# Reading mutations in a minibinder against UPF0235 protein EOO59_01235

The starting design was a helical minibinder of 90 residues, modelled against UPF0235 protein EOO59_01235 from Cytophagales. All structures and binding effects described here were computed, and none was observed in an experiment.

Target sequence: MTLHLHAKPNARRNQLLPGPDGRWTVRLAAPPQAGQANAELLAFLAGVFGVPKRDVQLLSGHAAPFKKVEIRGLSDEAGTQLLARYGP

Starting design: GVYLSFKEIERILELVDKMFVKEQKKILKEYEKKGEEIKESDGKDIFDEIYEKVKKRLKGDKKKLQVLDMYYEAFDENQIMMFYDYLKNQ

Backbone model:
């Protein structure tokens, strides 16, 4: 499953929220420095989708707010159902 | 602005990000040649320099320029810090 995200570091807590353009917003309780926000993103999504951290990979946007993430070991149907828990 | 579907926006965001990454690599090579380190205070200036280069290359393409501006506007202070940190650690 591939997920397109708008990532926002330095948040109070990790949150997965629907975004204004049908894109998901991920707020991260981690600073932007030393790769901390990207590491927190991958760990948080692993928890959300119930997969090992090694199965969550940042494909693009390492230095940008718009990130593309791959989540392996999960069907598109299962991933969509899990995302629905965070939707409107 | 012009109408853009979600799929068009995502496609163009990926293109814009790739163009930014390409320009980042050029700037990193320039700093390496000079024997200079990228300072935190340089981050915004480097980002704006890349934006202007990408904007010039996309001149005349209204859809891509609209998405470029979306990309640019998404970089707040935290995102500029993330950008700087990524450059510094390459």
């Amino acid at each position: 499953m591939t997920l397109h995200l708008h990532a926002k570091p330095n948040a109070r807590r990790n949150q997965l929220l629907p975004g204004p353009d049908g894109r998901w917003t991920v707020r991260l309780a981690a600073p932007p420095q030393a790769g901390q926000a990207n590491a927190e993103l991958l760990a948080f999504l692993a928890g959300v989708f119930g997969v090992p951290k090694r199965d969550v990979q940042l494909l693009s946007g390492h230095a940008a707010p718009f990130k593309k993430v791959e989540i392996r070991g999960l069907s598109d149907e299962a991933g969509t159902q899990l995302l629905a828990r965070y939707g409107p | 602005g012009v109408y853009l579907s979600f799929k068009e926006i995502e496609r163009i965001l990926e293109l814009v990000d790739k163009m930014f990454v390409k320009e980042q690599k050029k700037i990193l090579k320039e700093y390496e040649k000079k024997g200079e380190e990228i300072k935190e205070s340089d981050g915004k200036d480097i980002f704006d320099e890349i934006y202007e280069k990408v904007k010039k290359r996309l001149k005349g393409d209204k859809k891509k320029l609209q998405v470029l501006d979306m990309y640019y506007e998404a970089f707040d202070e935290n995102q500029i810090m993330m950008f700087y940190d990524y450059l510094k650690n390459q």

Binder helix 1 lay against the target's strands, where it met H4, R23, F66 and K68. Helix 3 and the loop after it covered the target stretch from A64 to F66. Helix 4 reached the target loops bearing P9, P32 and H62, along with a helical segment at A34.

Each mutant was compared with the working design, meaning the best design up to that point.

## F75Q

Binder F75, in the loop after helix 3, rested on target A64 and P65. With glutamine there, predicted binding was far weaker. The mutant could not be placed reliably on the target, so its contacts were unknown. A polar amide was probably a poor substitute for an aromatic ring on this nonpolar patch.

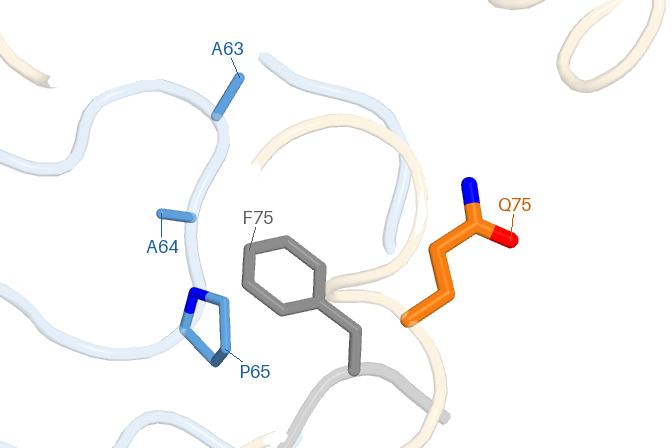
F75Q is shown near target A63, A64 and P65, with the old side chain gray, the new one orange and target residues blue. These views use one predicted model apiece and draw its polar contacts as dashes; the text goes by what most predictions agree on, which may be fewer bonds.

## Y71M

In binder helix 3, Y71 touched target A64. The methionine mutant was predicted to bind about equally well and was not kept. M71 lay against target F66 instead, so one nonpolar contact may have made up for another.

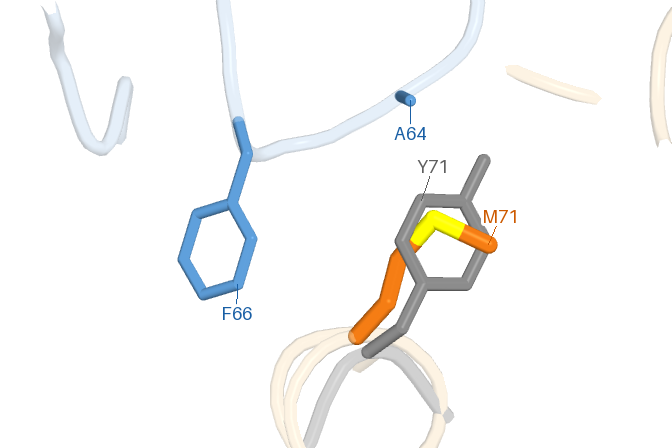
Y71M is shown with target A64 and F66.

## L13Y

Binder L13 in helix 1 sat against the ring of target F66. Tyrosine made predicted binding much weaker. No dependable arrangement of the complex emerged, but the larger, hydroxyl-bearing ring plausibly did not fit the space that leucine occupied.

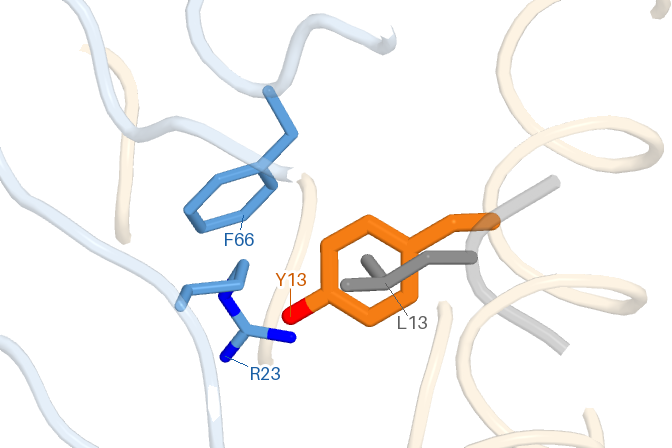
L13Y appears beside target R23 and F66.

## Q79M

Binder Q79 in helix 4 hydrogen-bonded to the backbone of target A7 and touched P65. The methionine mutant was predicted to bind far better and became the working design.

M79 gave up the hydrogen bond and nestled among target P9, A64 and P65. Elsewhere, binder F83 gained contact with target A63, binder N78 and M82 left target P9, and binder D85 lost its hydrogen bond to target G35. A flexible, nonpolar side chain probably suited these prolines and alanine better. A buried amide must shed its water, and a hydrogen bond does not always repay that cost.

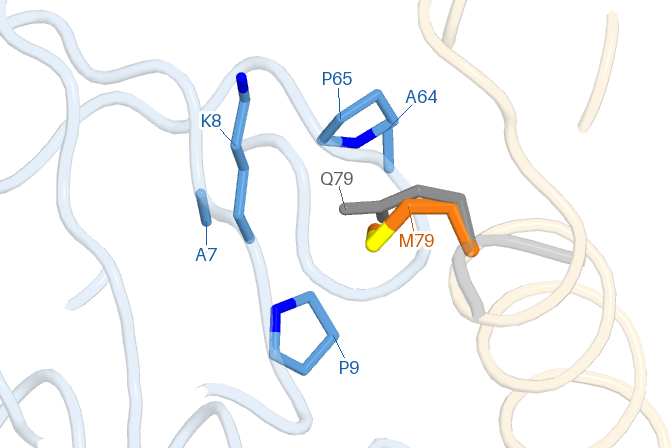
Q79M is shown among target A7, K8, P9, A64 and P65.

## E14D

Binder E14 in helix 1 formed a salt bridge with target K68. Predicted binding was stronger with the shorter aspartate, and E14D was carried forward alongside Q79M.

In this model, D14 only grazed target S60 and K68. Among other shifts, binder F6 reached target R23, while binder M82 regained target P9 and made a backbone-to-backbone hydrogen bond with P32. The local contacts did not explain the gain, though the binder may have settled differently as a whole.

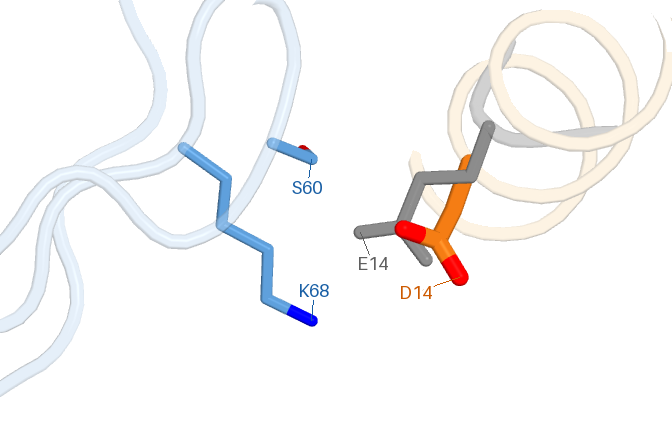
E14D is drawn with target S60 and K68.

## M82A

Binder M82 in helix 4 spanned target P9, P32, Q33, A34 and A37. Trimmed to alanine, the design was predicted to bind worse. A82 reached only target P32 and Q33, and binder N78 lost its hydrogen bond to target N10. Methionine's length was probably needed to fill this part of the surface.

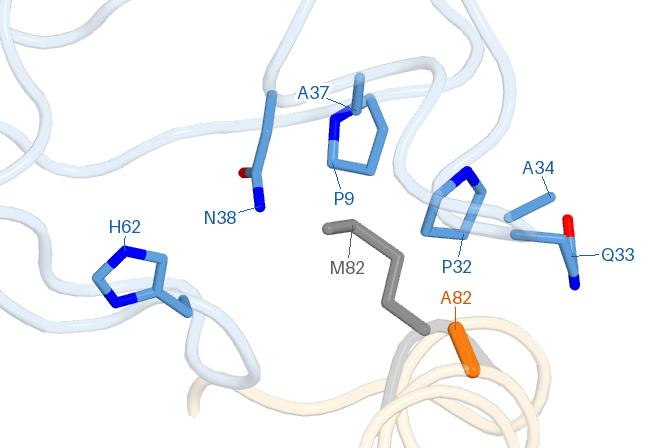
M82A is shown with nearby target residues, including P9, P32, Q33, A34 and A37.

## Y86W

Further along binder helix 4, Y86 contacted target A34, H62 and A63. Tryptophan left predicted binding far weaker. W86 kept H62 and A63 but lost A34, and binder M82 came away from target P9 and Q33. The bulkier ring may have disturbed the neighboring packing.

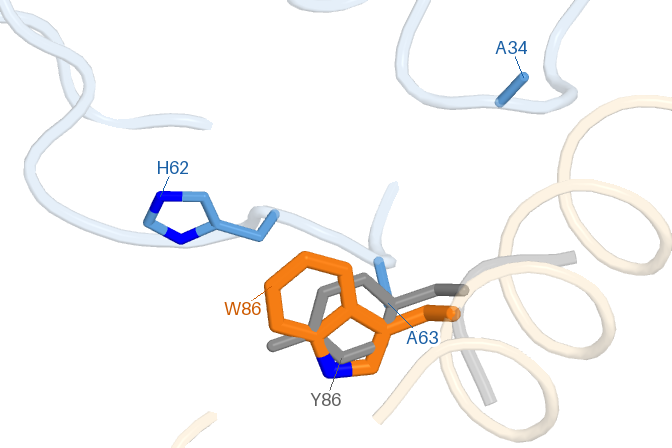
Y86W appears against target A34, H62 and A63.

## A74I

Binder A74 in helix 3 was tucked against target P65 and F66. The isoleucine mutant was predicted to bind far worse. Its placement on the target was too uncertain to interpret, but a branched side chain probably needed more room than this site offered.

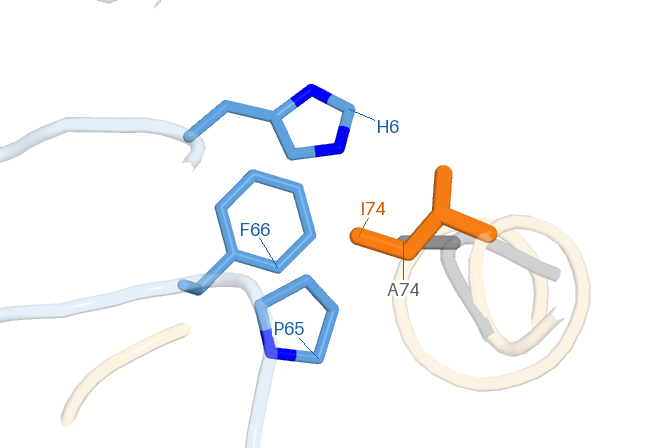
A74I is shown with target H6, P65 and F66.

## A74L

Leucine, which branches farther from the backbone, replaced the same binder alanine beside target P65 and F66. Predicted binding was again much weaker. L74 touched target H6 and P65 but not F66, and binder E10 lost a hydrogen bond to target H4. This suggested that added bulk was the problem, wherever the branch lay.

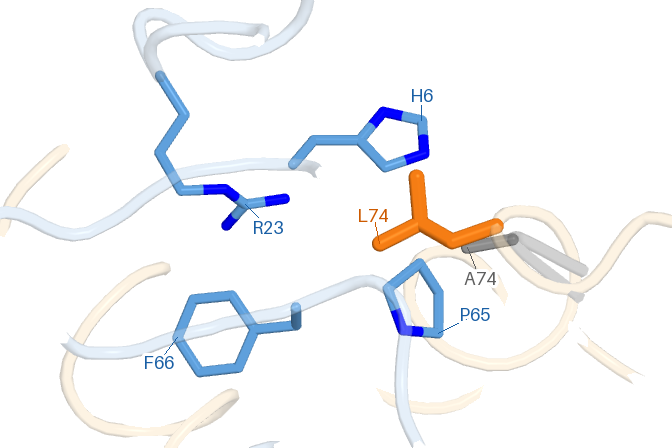
A74L is drawn with target H6, R23, P65 and F66.

## E10D

Binder E10 in helix 1 lay against target H4, hydrogen-bonded to it and formed a salt bridge with R23. Shortening it to aspartate weakened predicted binding. D10 paired with target K68 in place of those partners, and binder M82 lost some of its contacts. Since the charge was unchanged, glutamate's reach was the likely advantage.

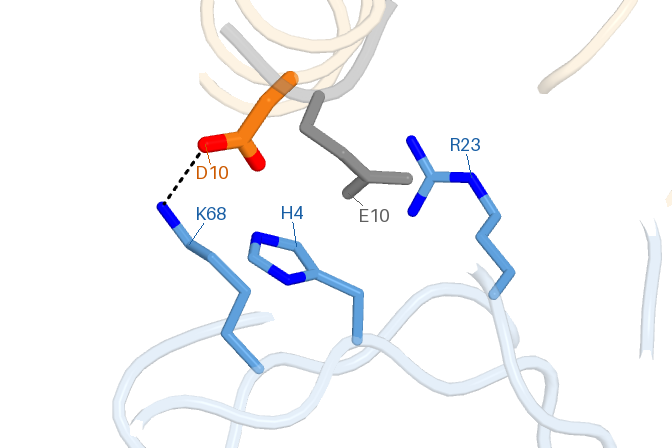
E10D is shown near target H4, R23 and K68.

## L13M

Methionine replaced binder L13, the helix 1 partner of target F66. This mutant was predicted to bind worse. M13 still touched F66, although binder M82 lost contact with target P9 and Q33. Taken with L13Y, the result suggested that leucine's compact shape mattered as well as its nonpolar character.

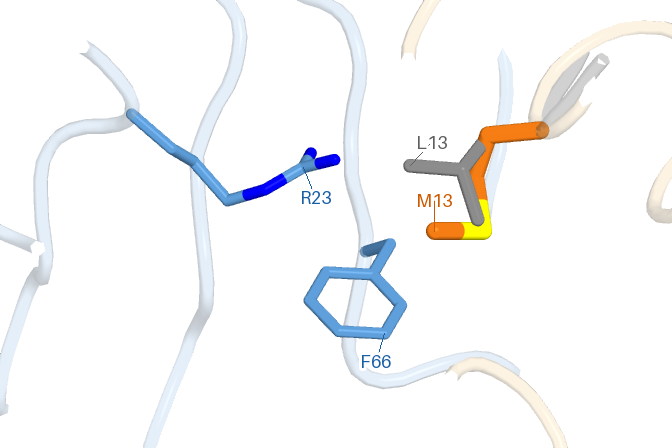
L13M appears with target R23 and F66.

## D17S

Binder D17 in helix 1 hydrogen-bonded to the backbone of target G61. With serine, predicted binding was weaker. S17 made no lasting contact with the target, probably because it was too short to bridge the gap.

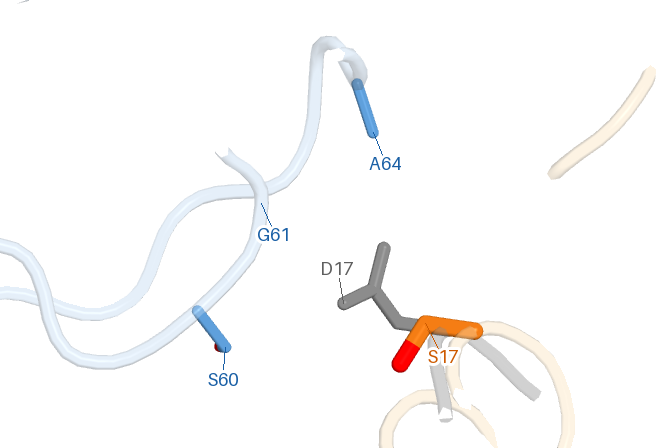
D17S is drawn near target S60, G61 and A64.

## F47L

Binder F47 in helix 2 had no consistent contact with the target. The leucine mutant was predicted to bind better, so F47L joined Q79M and E14D in the working design. L47 also stayed clear of the target, leaving the gain unexplained by contacts. An effect on the binder's own packing was one possibility.

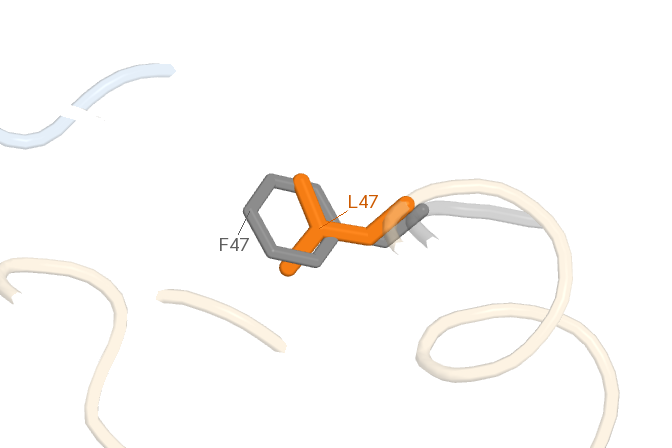
F47L is shown with no target residue near enough to draw.

## M81F

In binder helix 4, M81 leaned on target P32. Phenylalanine left predicted binding about the same, and methionine stayed. F81 added target Q33, but binder M82 lost target A34 and its backbone hydrogen bond to P32. The gains and losses may have cancelled.

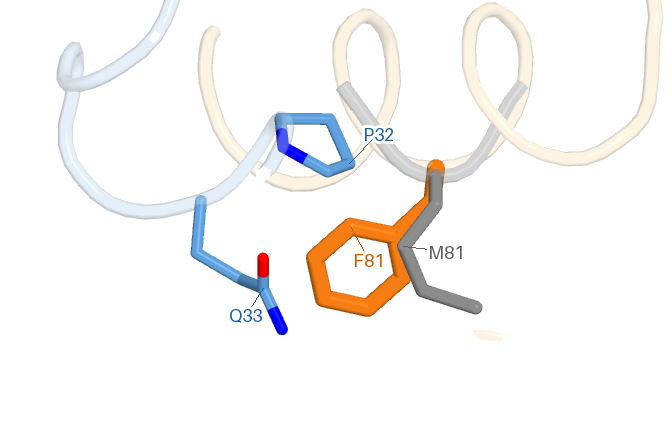
M81F appears beside target P32 and Q33.

## D14Q

In the working design's model, binder D14 now formed a salt bridge with target K68. The glutamine mutant was predicted to bind similarly and was not adopted. Q14 still touched K68, and binder E10 regained a salt bridge with target R23. A negative charge at binder position 14 therefore seemed dispensable.

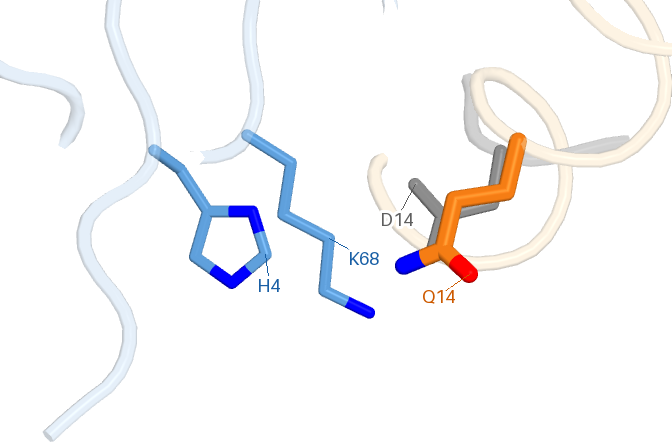
D14Q is shown with target H4 and K68.

## I9E

Binder I9 in helix 1 only brushed target R23. Predicted binding was essentially unchanged with glutamate, so isoleucine remained. E9 formed a salt bridge with R23 but also approached the negatively charged target D21, and that repulsion probably offset the attraction.

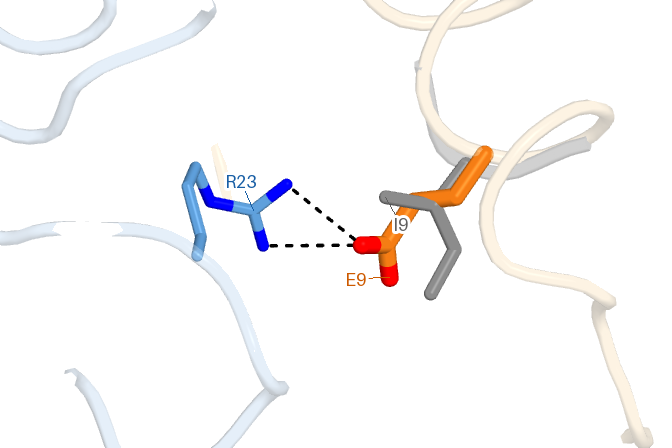
I9E is drawn beside target R23.

## A74V

Valine offered a smaller step up from binder A74, which sat on target P65 and F66. The mutant was predicted to bind far worse. V74 kept both partners and added target H6, while binder M82 lost target A34 and A37. Even this much bulk apparently prevented the binder from seating as before.

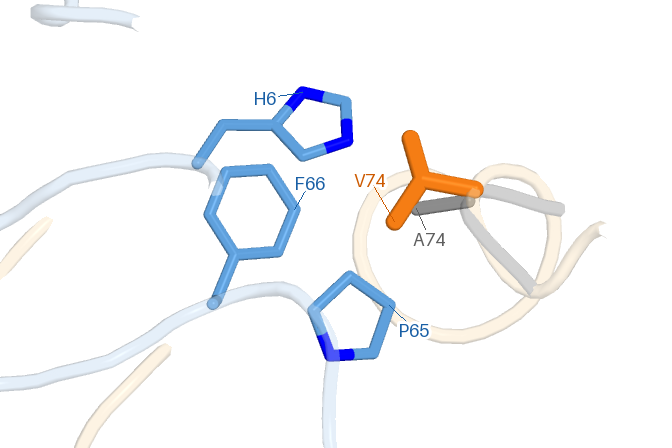
A74V is shown against target H6, P65 and F66.

## E36K

Binder E36 lay in a loop without a stable target partner. Reversing its charge made little difference to predicted binding, and the mutation was not kept. K36 found no partner either, although some helix 4 contacts shifted. Its charge was probably too remote to matter.

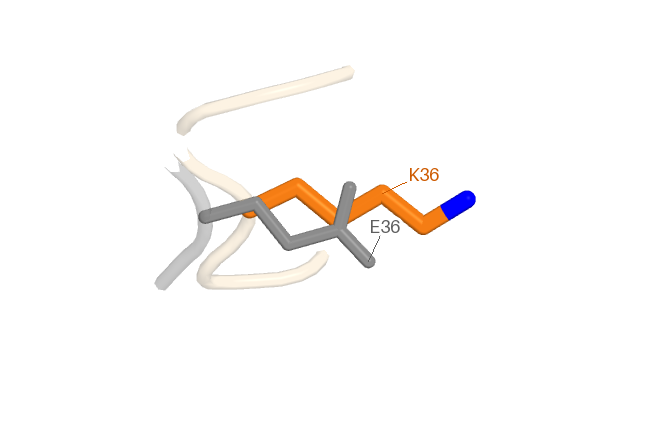
E36K is shown with no target residue close enough to include.

## M81I

Isoleucine replaced binder M81 at its contact with target P32. Predicted binding stayed about level, and the working design was unchanged. Like phenylalanine, I81 touched target P32 and Q33 while binder M82 lost contacts. The position seemed to accept several nonpolar shapes without favoring one.

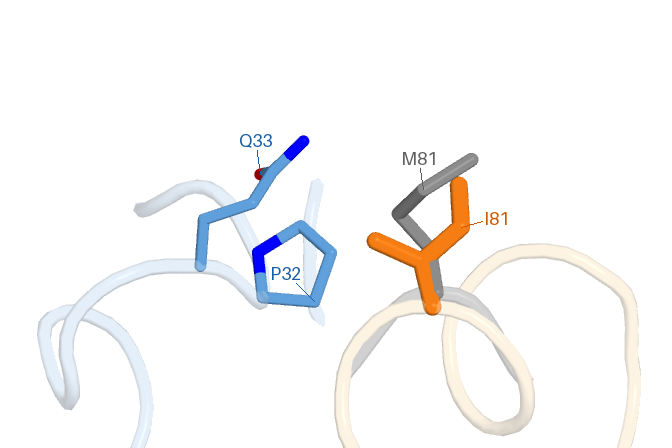
M81I appears with target P32 and Q33.

## The design carrying E14D/F47L/Q79M

The best design overall was E14D/F47L/Q79M. It was predicted to bind far better than the starting design, and its interface was modelled with confidence.

Final design: GVYLSFKEIERILDLVDKMFVKEQKKILKEYEKKGEEIKESDGKDILDEIYEKVKKRLKGDKKKLQVLDMYYEAFDENMIMMFYDYLKNQ

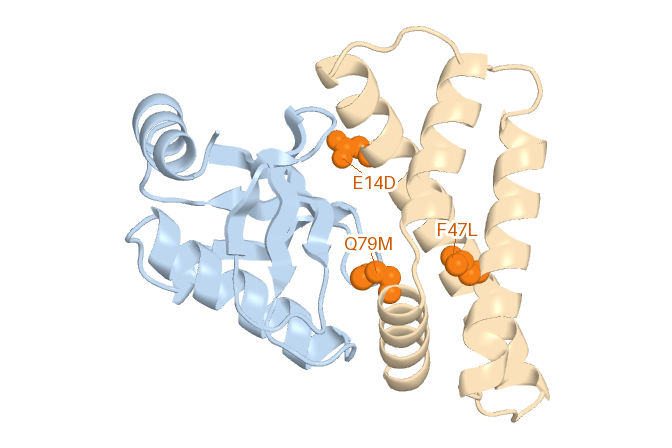
The whole final complex is shown with the target pale blue, the binder pale orange and the side chains that differ from the start as orange spheres.

## What this target wants from a binder

The predictions favored closely fitted nonpolar side chains around target P9, A64, P65 and F66. On the binder, that meant methionine at 79, phenylalanine at 75, leucine at 13 and a small alanine at 74. Along helix 4, they favored the long M82 against target P32, A34 and A37, and tyrosine over tryptophan at binder position 86.

Among polar residues, the predictions preferred those with enough reach: binder E10 toward target H4, and binder D17 toward the backbone of target G61. At binder position 14, aspartate did better than glutamate, and glutamine did about as well as aspartate. Away from the interface, leucine was preferred at binder position 47 for unclear reasons. Binder positions 9, 36, 71 and 81 tolerated the mutations tried.

The changes to avoid, judged by predicted binding, were extra bulk at binder positions 13, 74 and 86, glutamine at 75 or 79, and shorter side chains at 10, 17 and 82.